The target is a DUF5069 domain-containing protein from Verrucomicrobiota.

Target sequence: MSFPIRSPRDTVGGIMVFGRILDKIRLNASEGLPPGYHLGIIAGKRTFDDRVCTLLGVTFEALSARVLDGGTDEELLEWCFQNGRKPDPEHIELFNGFMMKRGWRDVATSGLIQQRAEAGLGHREDLVTFFDLMDTEEGRAA

Starting nanobody, numbered sequentially along the chain: QVQLVESGGGLVQPGRSLRLSCAASGYIVGFYVHAWYRQAPGKQRELVASIEPTGDTYYADSVKGRFTISRDNGKNTVYLQMNSLKPEDTAVYYCNVPRGEYWGQGTQVTVSS

The predicted pose of the binder on its target:
Amino acid sequence: MSFPIRSPRDTVGGIMVFGRILDKIRLNASEGLPPGYHLGIIAGKRTFDDRVCTLLGVTFEALSARVLDGGTDEELLEWCFQNGRKPDPEHIELFNGFMMKRGWRDVATSGLIQQRAEAGLGHREDLVTFFDLMDTEEGRAA
Amino acid sequence: QVQLVESGGGLVQPGRSLRLSCAASGYIVGFYVHAWYRQAPGKQRELVASIEPTGDTYYADSVKGRFTISRDNGKNTVYLQMNSLKPEDTAVYYCNVPRGEYWGQGTQVTVSS
């Protein structure tokens, strides 16, 4: 039995995090999100969900509404391209590189350390990015 | 909806054992890191033990070799087996839901002669 939300490292059309957002939207509309999980935009914060939506030129609200009408991951990404923008391959590479390293030697490091401690993993000093923390918390060993 | 039922605390003499239980509903226990924390009067809350979804465990040095965290996915329950109890283990023990968002009321463990 596996955690019902995919790794942020998994890609759709080469773009990290997007598939995870789709999982969260779908799950929230059916069984509800697992305890401690949130969707989309948080006032005053640049969430990972917000950053993907910025990359694709769509609002989280518009994406969420479209996902609830159904379709495959690939169809939903194509919808984002038509209703926002299609990032070129270099832009995707820069985005993925930024996202997969978030928390390592950057302004978010203190937030990572705090969140790691709150997850009962404060002893795990090897978890140095938010992606590392998410995969560990969710049973996907790094 | 998420519910946690903590049980198993009490007053015991040094050297005895207790088993704490954290029965969960509304989510799947095996999907999360679970932790037991404790807080003694006038002290900061401290992590006692944790179990990862993979089954990997961690113990604070003060309890290592005496305490065992485990889970029963069939009963959706997390346990803390506490052997060879000492007066220093006296505290309120808390079961923690993943990502730190839920804390039960706690269960009192008192080790006294």
């Amino acid at each position: 039995m596996s955690f019902p939300i995919r790794s942020p490292r998994d890609t759709v059309g080469g773009i990290m995090v997007f598939g995870r957002i789709l999982d969260k939207i779908r799950l929230n509309a059916s069984e509800g999100l697992p305890p401690g999980y949130h969707l989309g935009i948080i006032a005053g914060k640049r969430t990972f969900d917000d950053r993907v939506c910025t990359l694709l030129g769509v609002t989280f609200e518009a994406l969420s509404a479209r996902v609830l009408d159904g379709g495959t991951d690939e169809e939903l990404l194509e919808w984002c391209f038509q209703n926002g923008r299609k990032p070129d391959p270099e832009h995707i590479e820069l985005f993925n590189g930024f996202m997969m390293k978030r928390g390592w030697r950057d302004v978010a490091t203190s937030g990572l350390i705090q969140q790691r401690a709150e997850a009962g993993l404060g002893h795990r000093e090897d978890l140095v990015t938010f992606f590392d923390l998410m995969d560990t918390e969710e049973g996907r060993a790094a | 909806q998420v519910q946690l039922v903590e049980s198993g605390g009490g007053l015991v003499q040094p050297g005895r054992s207790l088993r704490l239980s954290c029965a969960a509903s509304g989510y799947i226990v095996g999907f999360y890191v679970h932790a037991w924390y404790r807080q003694a009067p006038g002290k900061q809350r401290e992590l006692v033990a944790s179990i990862e979804p993979t089954g990997d465990t961690y113990y604070a040095d003060s309890v290592k070799g005496r305490f065992t965290i485990s889970r029963d996915n069939g009963k959706n329950t997390v346990y803390l087996q506490m052997n060879s109890l000492k007066p220093e283990d006296t505290a309120v023990y808390y079961c923690n839901v993943p990502r730190g968002e839920y804390w039960g009321q706690g269960t009192q463990v008192t080790v006294s002669s």

All structures and outcomes here came from computational predictions, and none was measured in an experiment.

What Y27W did, in the prediction, was reduce binding. The nanobody's Y27, in CDR1, had rested on target P35, and the larger tryptophan reached P34 as well. Elsewhere, though, binder S50 lost its hydrogen bond to the backbone of target G120, and binder R99 stopped packing against target Y37. These losses may have outweighed the gains, which included some packing on G120. The starting design remained the current lead.

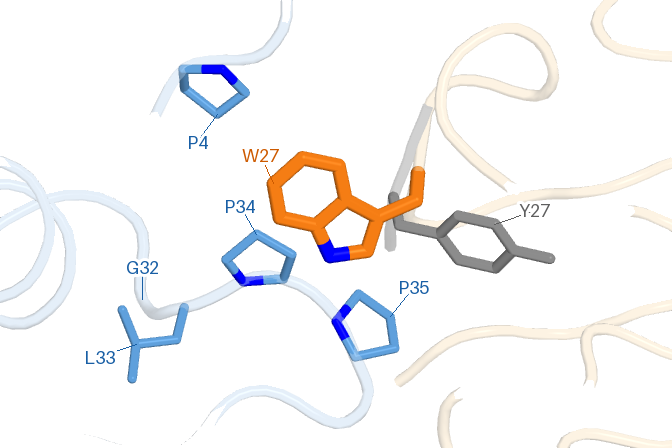
Y27W beside target P34 and P35, with the old side chain in gray, the new one in orange and target residues in blue. The close-ups each come from a single predicted structure, whose polar contacts are dashed; the text follows the consensus of the predictions, so the two can differ.

With P53N and Y58F in place in CDR2, predicted binding fell sharply. Binder P53 had sat against target E137, E138 and G139, and binder Y58 against target H123. The mutant could not be placed reliably on the target. Losing proline's rigidity may have unsettled the loop, but the loss of the tyrosine hydroxyl could not be excluded as a cause. Both mutations were dropped.

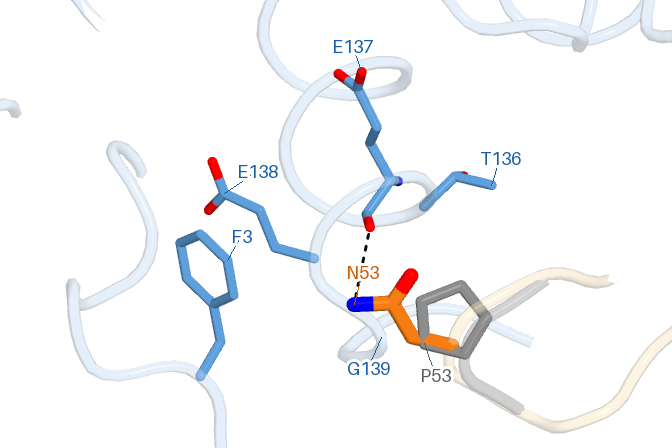
P53N with target E137, E138 and G139.

The mutant carrying N96D and G100S in CDR3 was predicted to bind far more weakly than the current lead. Neither original residue had touched the target consistently, and the mutant had no dependable binding mode, so contacts did not explain the result. A buried charge or reduced loop flexibility was a possible cause. Neither mutation was kept.

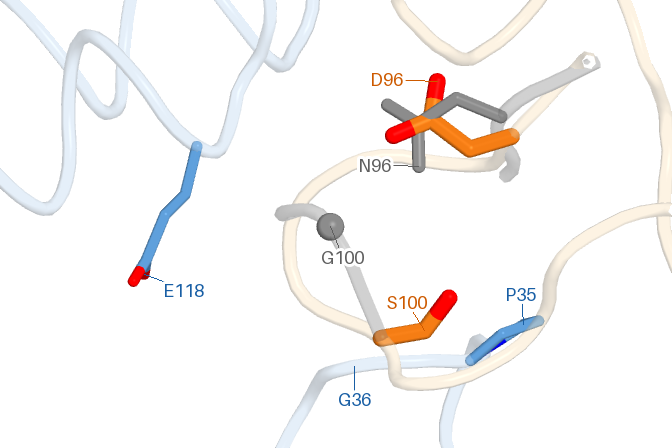
G100S and N96D, laid onto the earlier design's pose, with target P35, G36 and E118.

The modeled complex suggested that Y58W loosened binding relative to the current lead. In this CDR2 position, tryptophan packed against target H123 just as tyrosine had. The bigger ring found no additional partner, and the contacts gave no clear reason for the decline. Tyrosine stayed.

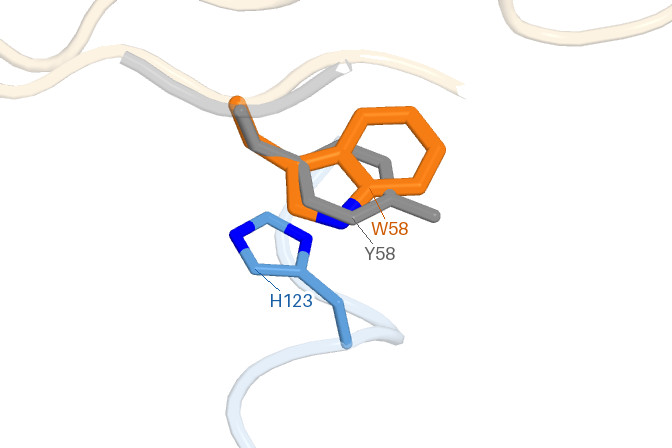
Y58W next to target H123.

What R99N did was greatly reduce predicted binding. Binder R99, in CDR3, had lain against target G36 and Y37, hydrogen-bonded to Y37 and formed a salt bridge with E137, although it also sat near the like charge of target R20. With asparagine, the model found no convincing complex. A short, neutral side chain probably could not replace arginine's reach and charge, and the mutation was discarded.

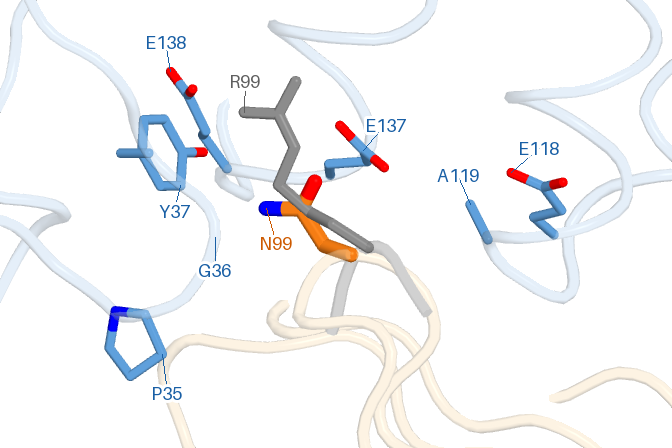
R99N with target G36, Y37 and E137.

With Y27V, V33G and R99M in place, computed binding dropped steeply, and the nanobody's position became uncertain. The mutations removed the ring on target P35, the side chain against target L121 and the charge paired with target E137, respectively. Methionine kept much of arginine's length, but with three changes at once this was no clean test of charge. None was retained.

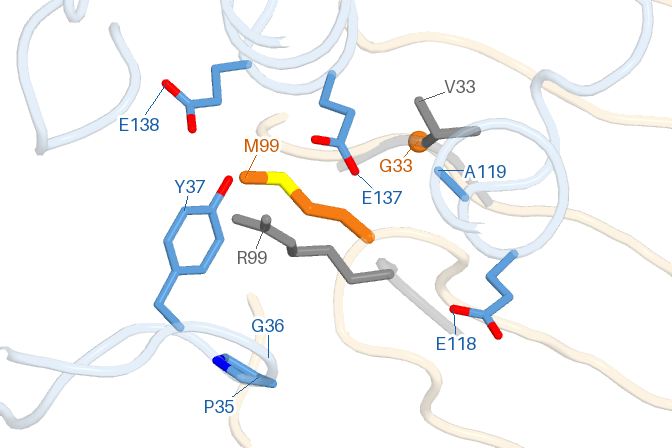
R99M and V33G, laid onto the earlier design's pose, with target G36, Y37 and E137.

The mutant combining Y27F and R99K was predicted to bind more strongly than the current lead. Binder F27 preserved the packing on target P35 without a hydroxyl. K99 kept the contacts with target G36 and Y37 and the salt bridge to E137, giving up the Y37 hydrogen bond but no longer sitting close to target R20. Framework L47 of the binder also came to rest on target G120. Less charge repulsion may have helped, though neither mutation was tested alone. This mutant became the current lead.

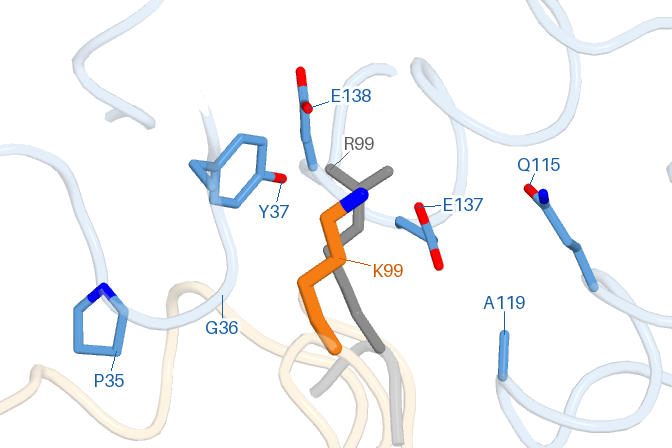
R99K with target G36, Y37 and E137.

For F27R, Y32L and E52Y together, the model suggested much looser binding. The nanobody shifted, and its residue 27 moved from target P35 to P4. In CDR1, Y32 had packed on P35 and hydrogen-bonded to its backbone, whereas L32 met target F3, Y37 and E137. In CDR2, Y52 kept the packing on target L121 and added H123, but could not replace E52's salt bridge to target R124. Binder L47 and S50 also lost their hold on target G120. The new contacts apparently did not make up for the old, and the lead was unchanged.

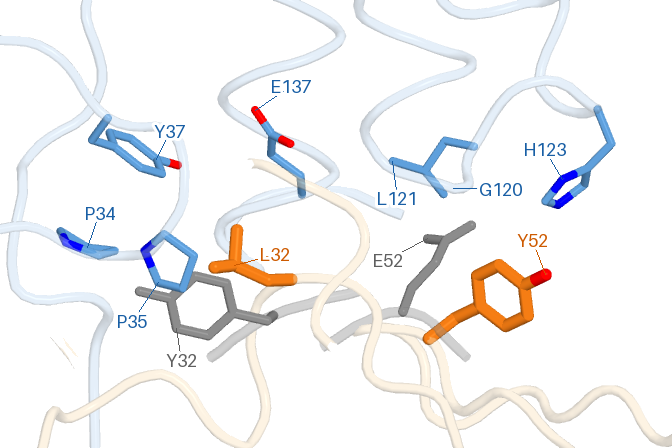
Y32L and E52Y with target P35, Y37, L121, H123 and E137.

What S50A did, by the model's estimate, was weaken binding. Binder S50, in CDR2, had hydrogen-bonded to the backbone of target G120, while alanine only grazed that residue. With no side chain, glycine leaves its backbone accessible to a small polar partner, so the missing hydroxyl was the likely cause. Serine was kept.

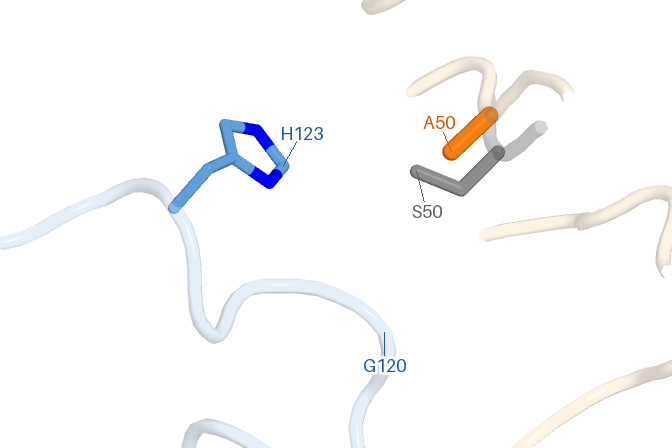
S50A with target G120 and H123.

With F31W in place in CDR1, predicted binding rose. Binder F31 had covered the target's N-terminal M1, S2, F3 and P4, and tryptophan packed on S2 through P4. Binder Y102 gained a hydrogen bond to the backbone of target G36, while K99 lost its salt bridge to target E137. The broader ring may have fitted the N-terminus better, although the contacts alone did not establish this. F31W joined the current lead.

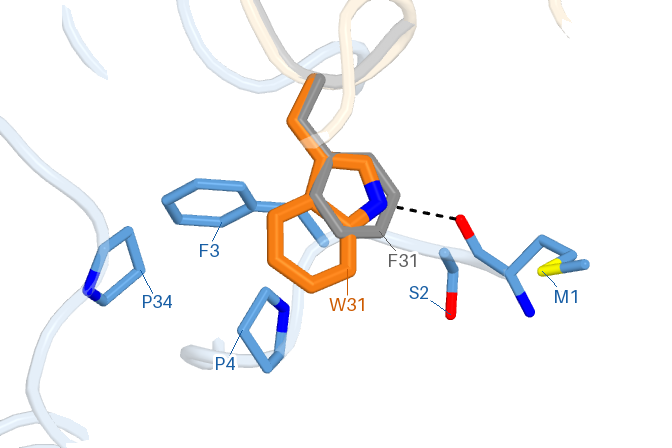
F31W with target M1, S2, F3, P4 and P34.

The mutant with F27D, S50T and P98E was expected to bind far less strongly than the current lead. It yielded no trustworthy placement. Aspartate removed the ring from target P35, and threonine added bulk at the hydrogen bond to target G120. Glutamate replaced a CDR3 proline that had touched target A119, bringing negative charge near target E118. Any of these could have hurt, and all were left behind.

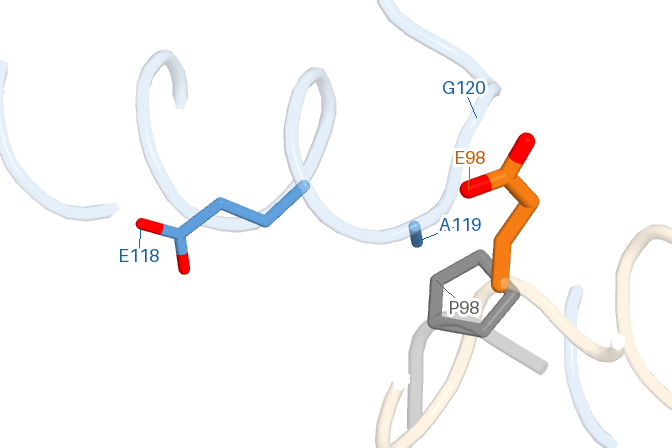
P98E with target E118, A119 and G120.

Modeling of T54L, P98R and K99R together suggested tighter binding than the current lead's. In CDR2, L54 extended threonine's contact with target G139 to A141. Binder R98 took over the site on target G36 and Y37 previously held by K99, hydrogen-bonding to the G36 backbone. The restored R99 lay instead along target Q115, E118 and A119, with a hydrogen bond to Q115. Both arginines formed salt bridges with target E137. Two positive charges plausibly suited this acidic patch, but the individual contributions were not separated. All three mutations passed into the current lead.

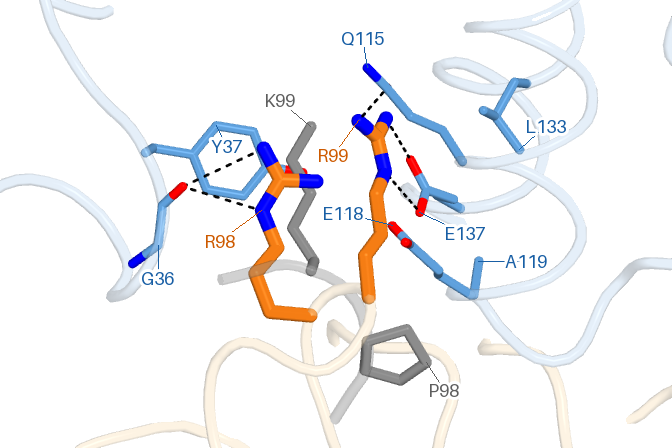
K99R and P98R, with the old binder laid onto the new pose, among target G36, Y37, Q115, E118 and E137.

What Y32F, E52D and L54Q did was cut predicted binding severely. Binder F32 touched more target residues than tyrosine had, but lacked its hydrogen bond to the P35 backbone. The shorter D52 hardly reached target R124, losing both the salt bridge and the packing on L121. Q54 gained a hydrogen bond to the backbone of target A141 but left G139. Binder W31 also lost a hydrogen bond it had by then formed to target M1. Keeping a ring or a charge seemed insufficient without the right geometry, and the lead stood.

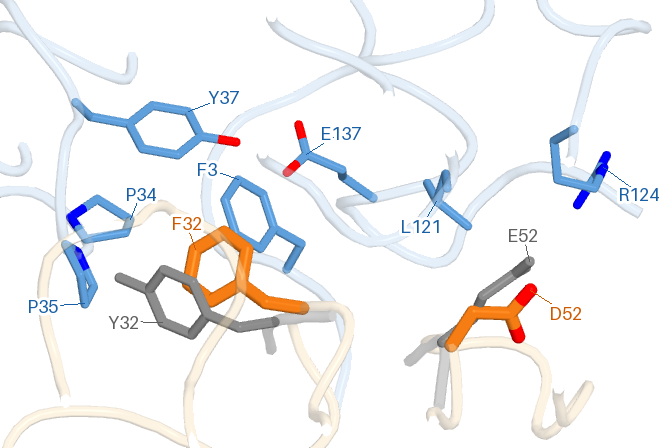
Y32F and E52D with target P35, Y37, L121 and R124.

With Y58D and R99H in place, predicted binding fell a long way, and no reliable complex emerged. Aspartate removed the binder's ring from target H123. Histidine, shorter than arginine and mostly neutral, was unlikely to maintain the links to target Q115 and E137. That reading agreed with R99N, although Y58D may have contributed too. Neither was carried forward.

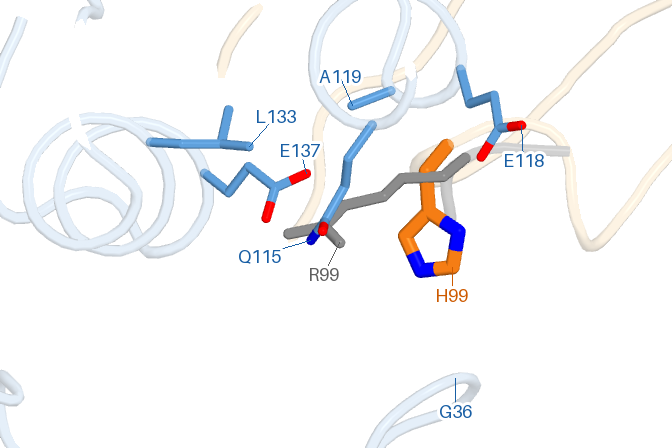
R99H with target Q115, E118, A119 and E137.

The Y32A mutant was computed to bind much more weakly than the current lead. Alanine lost both the packing and the backbone hydrogen bond at target P35, and merely brushed target E137. Binder R98 also lost its salt bridge to E137, suggesting that the tyrosine supported neighboring contacts as well as making its own. Y32 was retained.

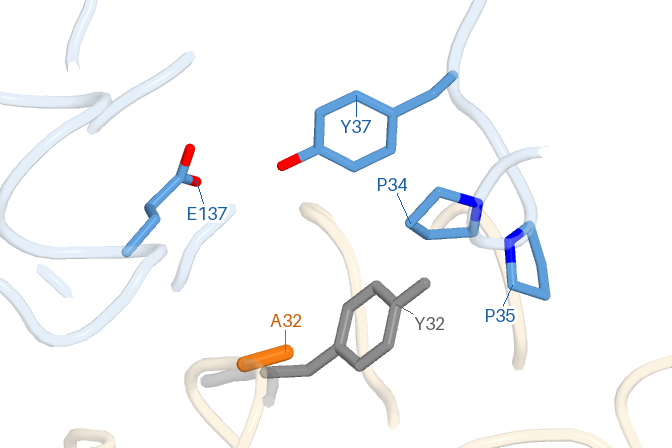
Y32A with target P34, P35, Y37 and E137.

The best design overall carried Y27F, F31W, T54L and P98R, with position 99 back at its original arginine. It was predicted to bind far better than the starting nanobody, with a confidently modeled interface.

Final sequence: QVQLVESGGGLVQPGRSLRLSCAASGFIVGWYVHAWYRQAPGKQRELVASIEPLGDTYYADSVKGRFTISRDNGKNTVYLQMNSLKPEDTAVYYCNVRRGEYWGQGTQVTVSS

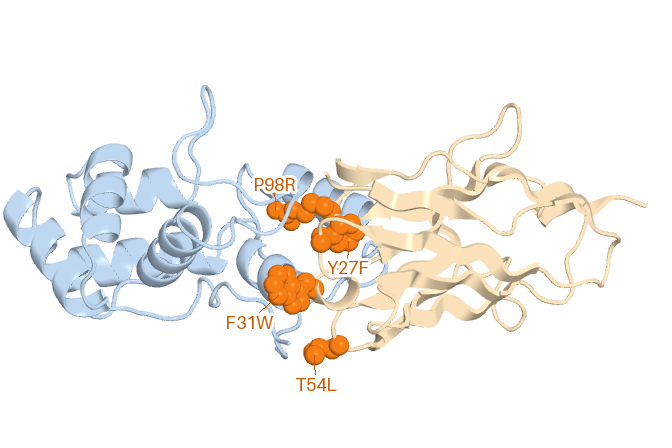
The whole final complex, with the target in pale blue, the binder in pale orange and side chains that differ from the start as orange spheres.

For this target, the predictions favored aromatic side chains against the N-terminus and the loop around P35: tryptophan at binder position 31, phenylalanine at 27 and tyrosine at 32, with Y102 bonding to the target's G36 backbone. They also favored long, positive side chains at binder positions 98 and 99, facing target E137. Around target G120 to R124, the preferred binder residues were S50 for its hydrogen bond, E52 for its reach to R124 and Y58 against H123. Binder P53 and L54 covered the target's C-terminal stretch. Of these preferences, those at 31, 32, 50, 58 and 99 had support from single mutations, while the rest depended mainly on combinations.

The predictions argued against tryptophan at binder positions 27 and 58, alanine at 32 and 50, and a neutral residue at 99. Less certainly, they disfavored acidic residues in CDR3 and a shorter side chain at 52. Extra contacts did not by themselves improve predicted binding, particularly when existing hydrogen bonds to the target's backbone were lost.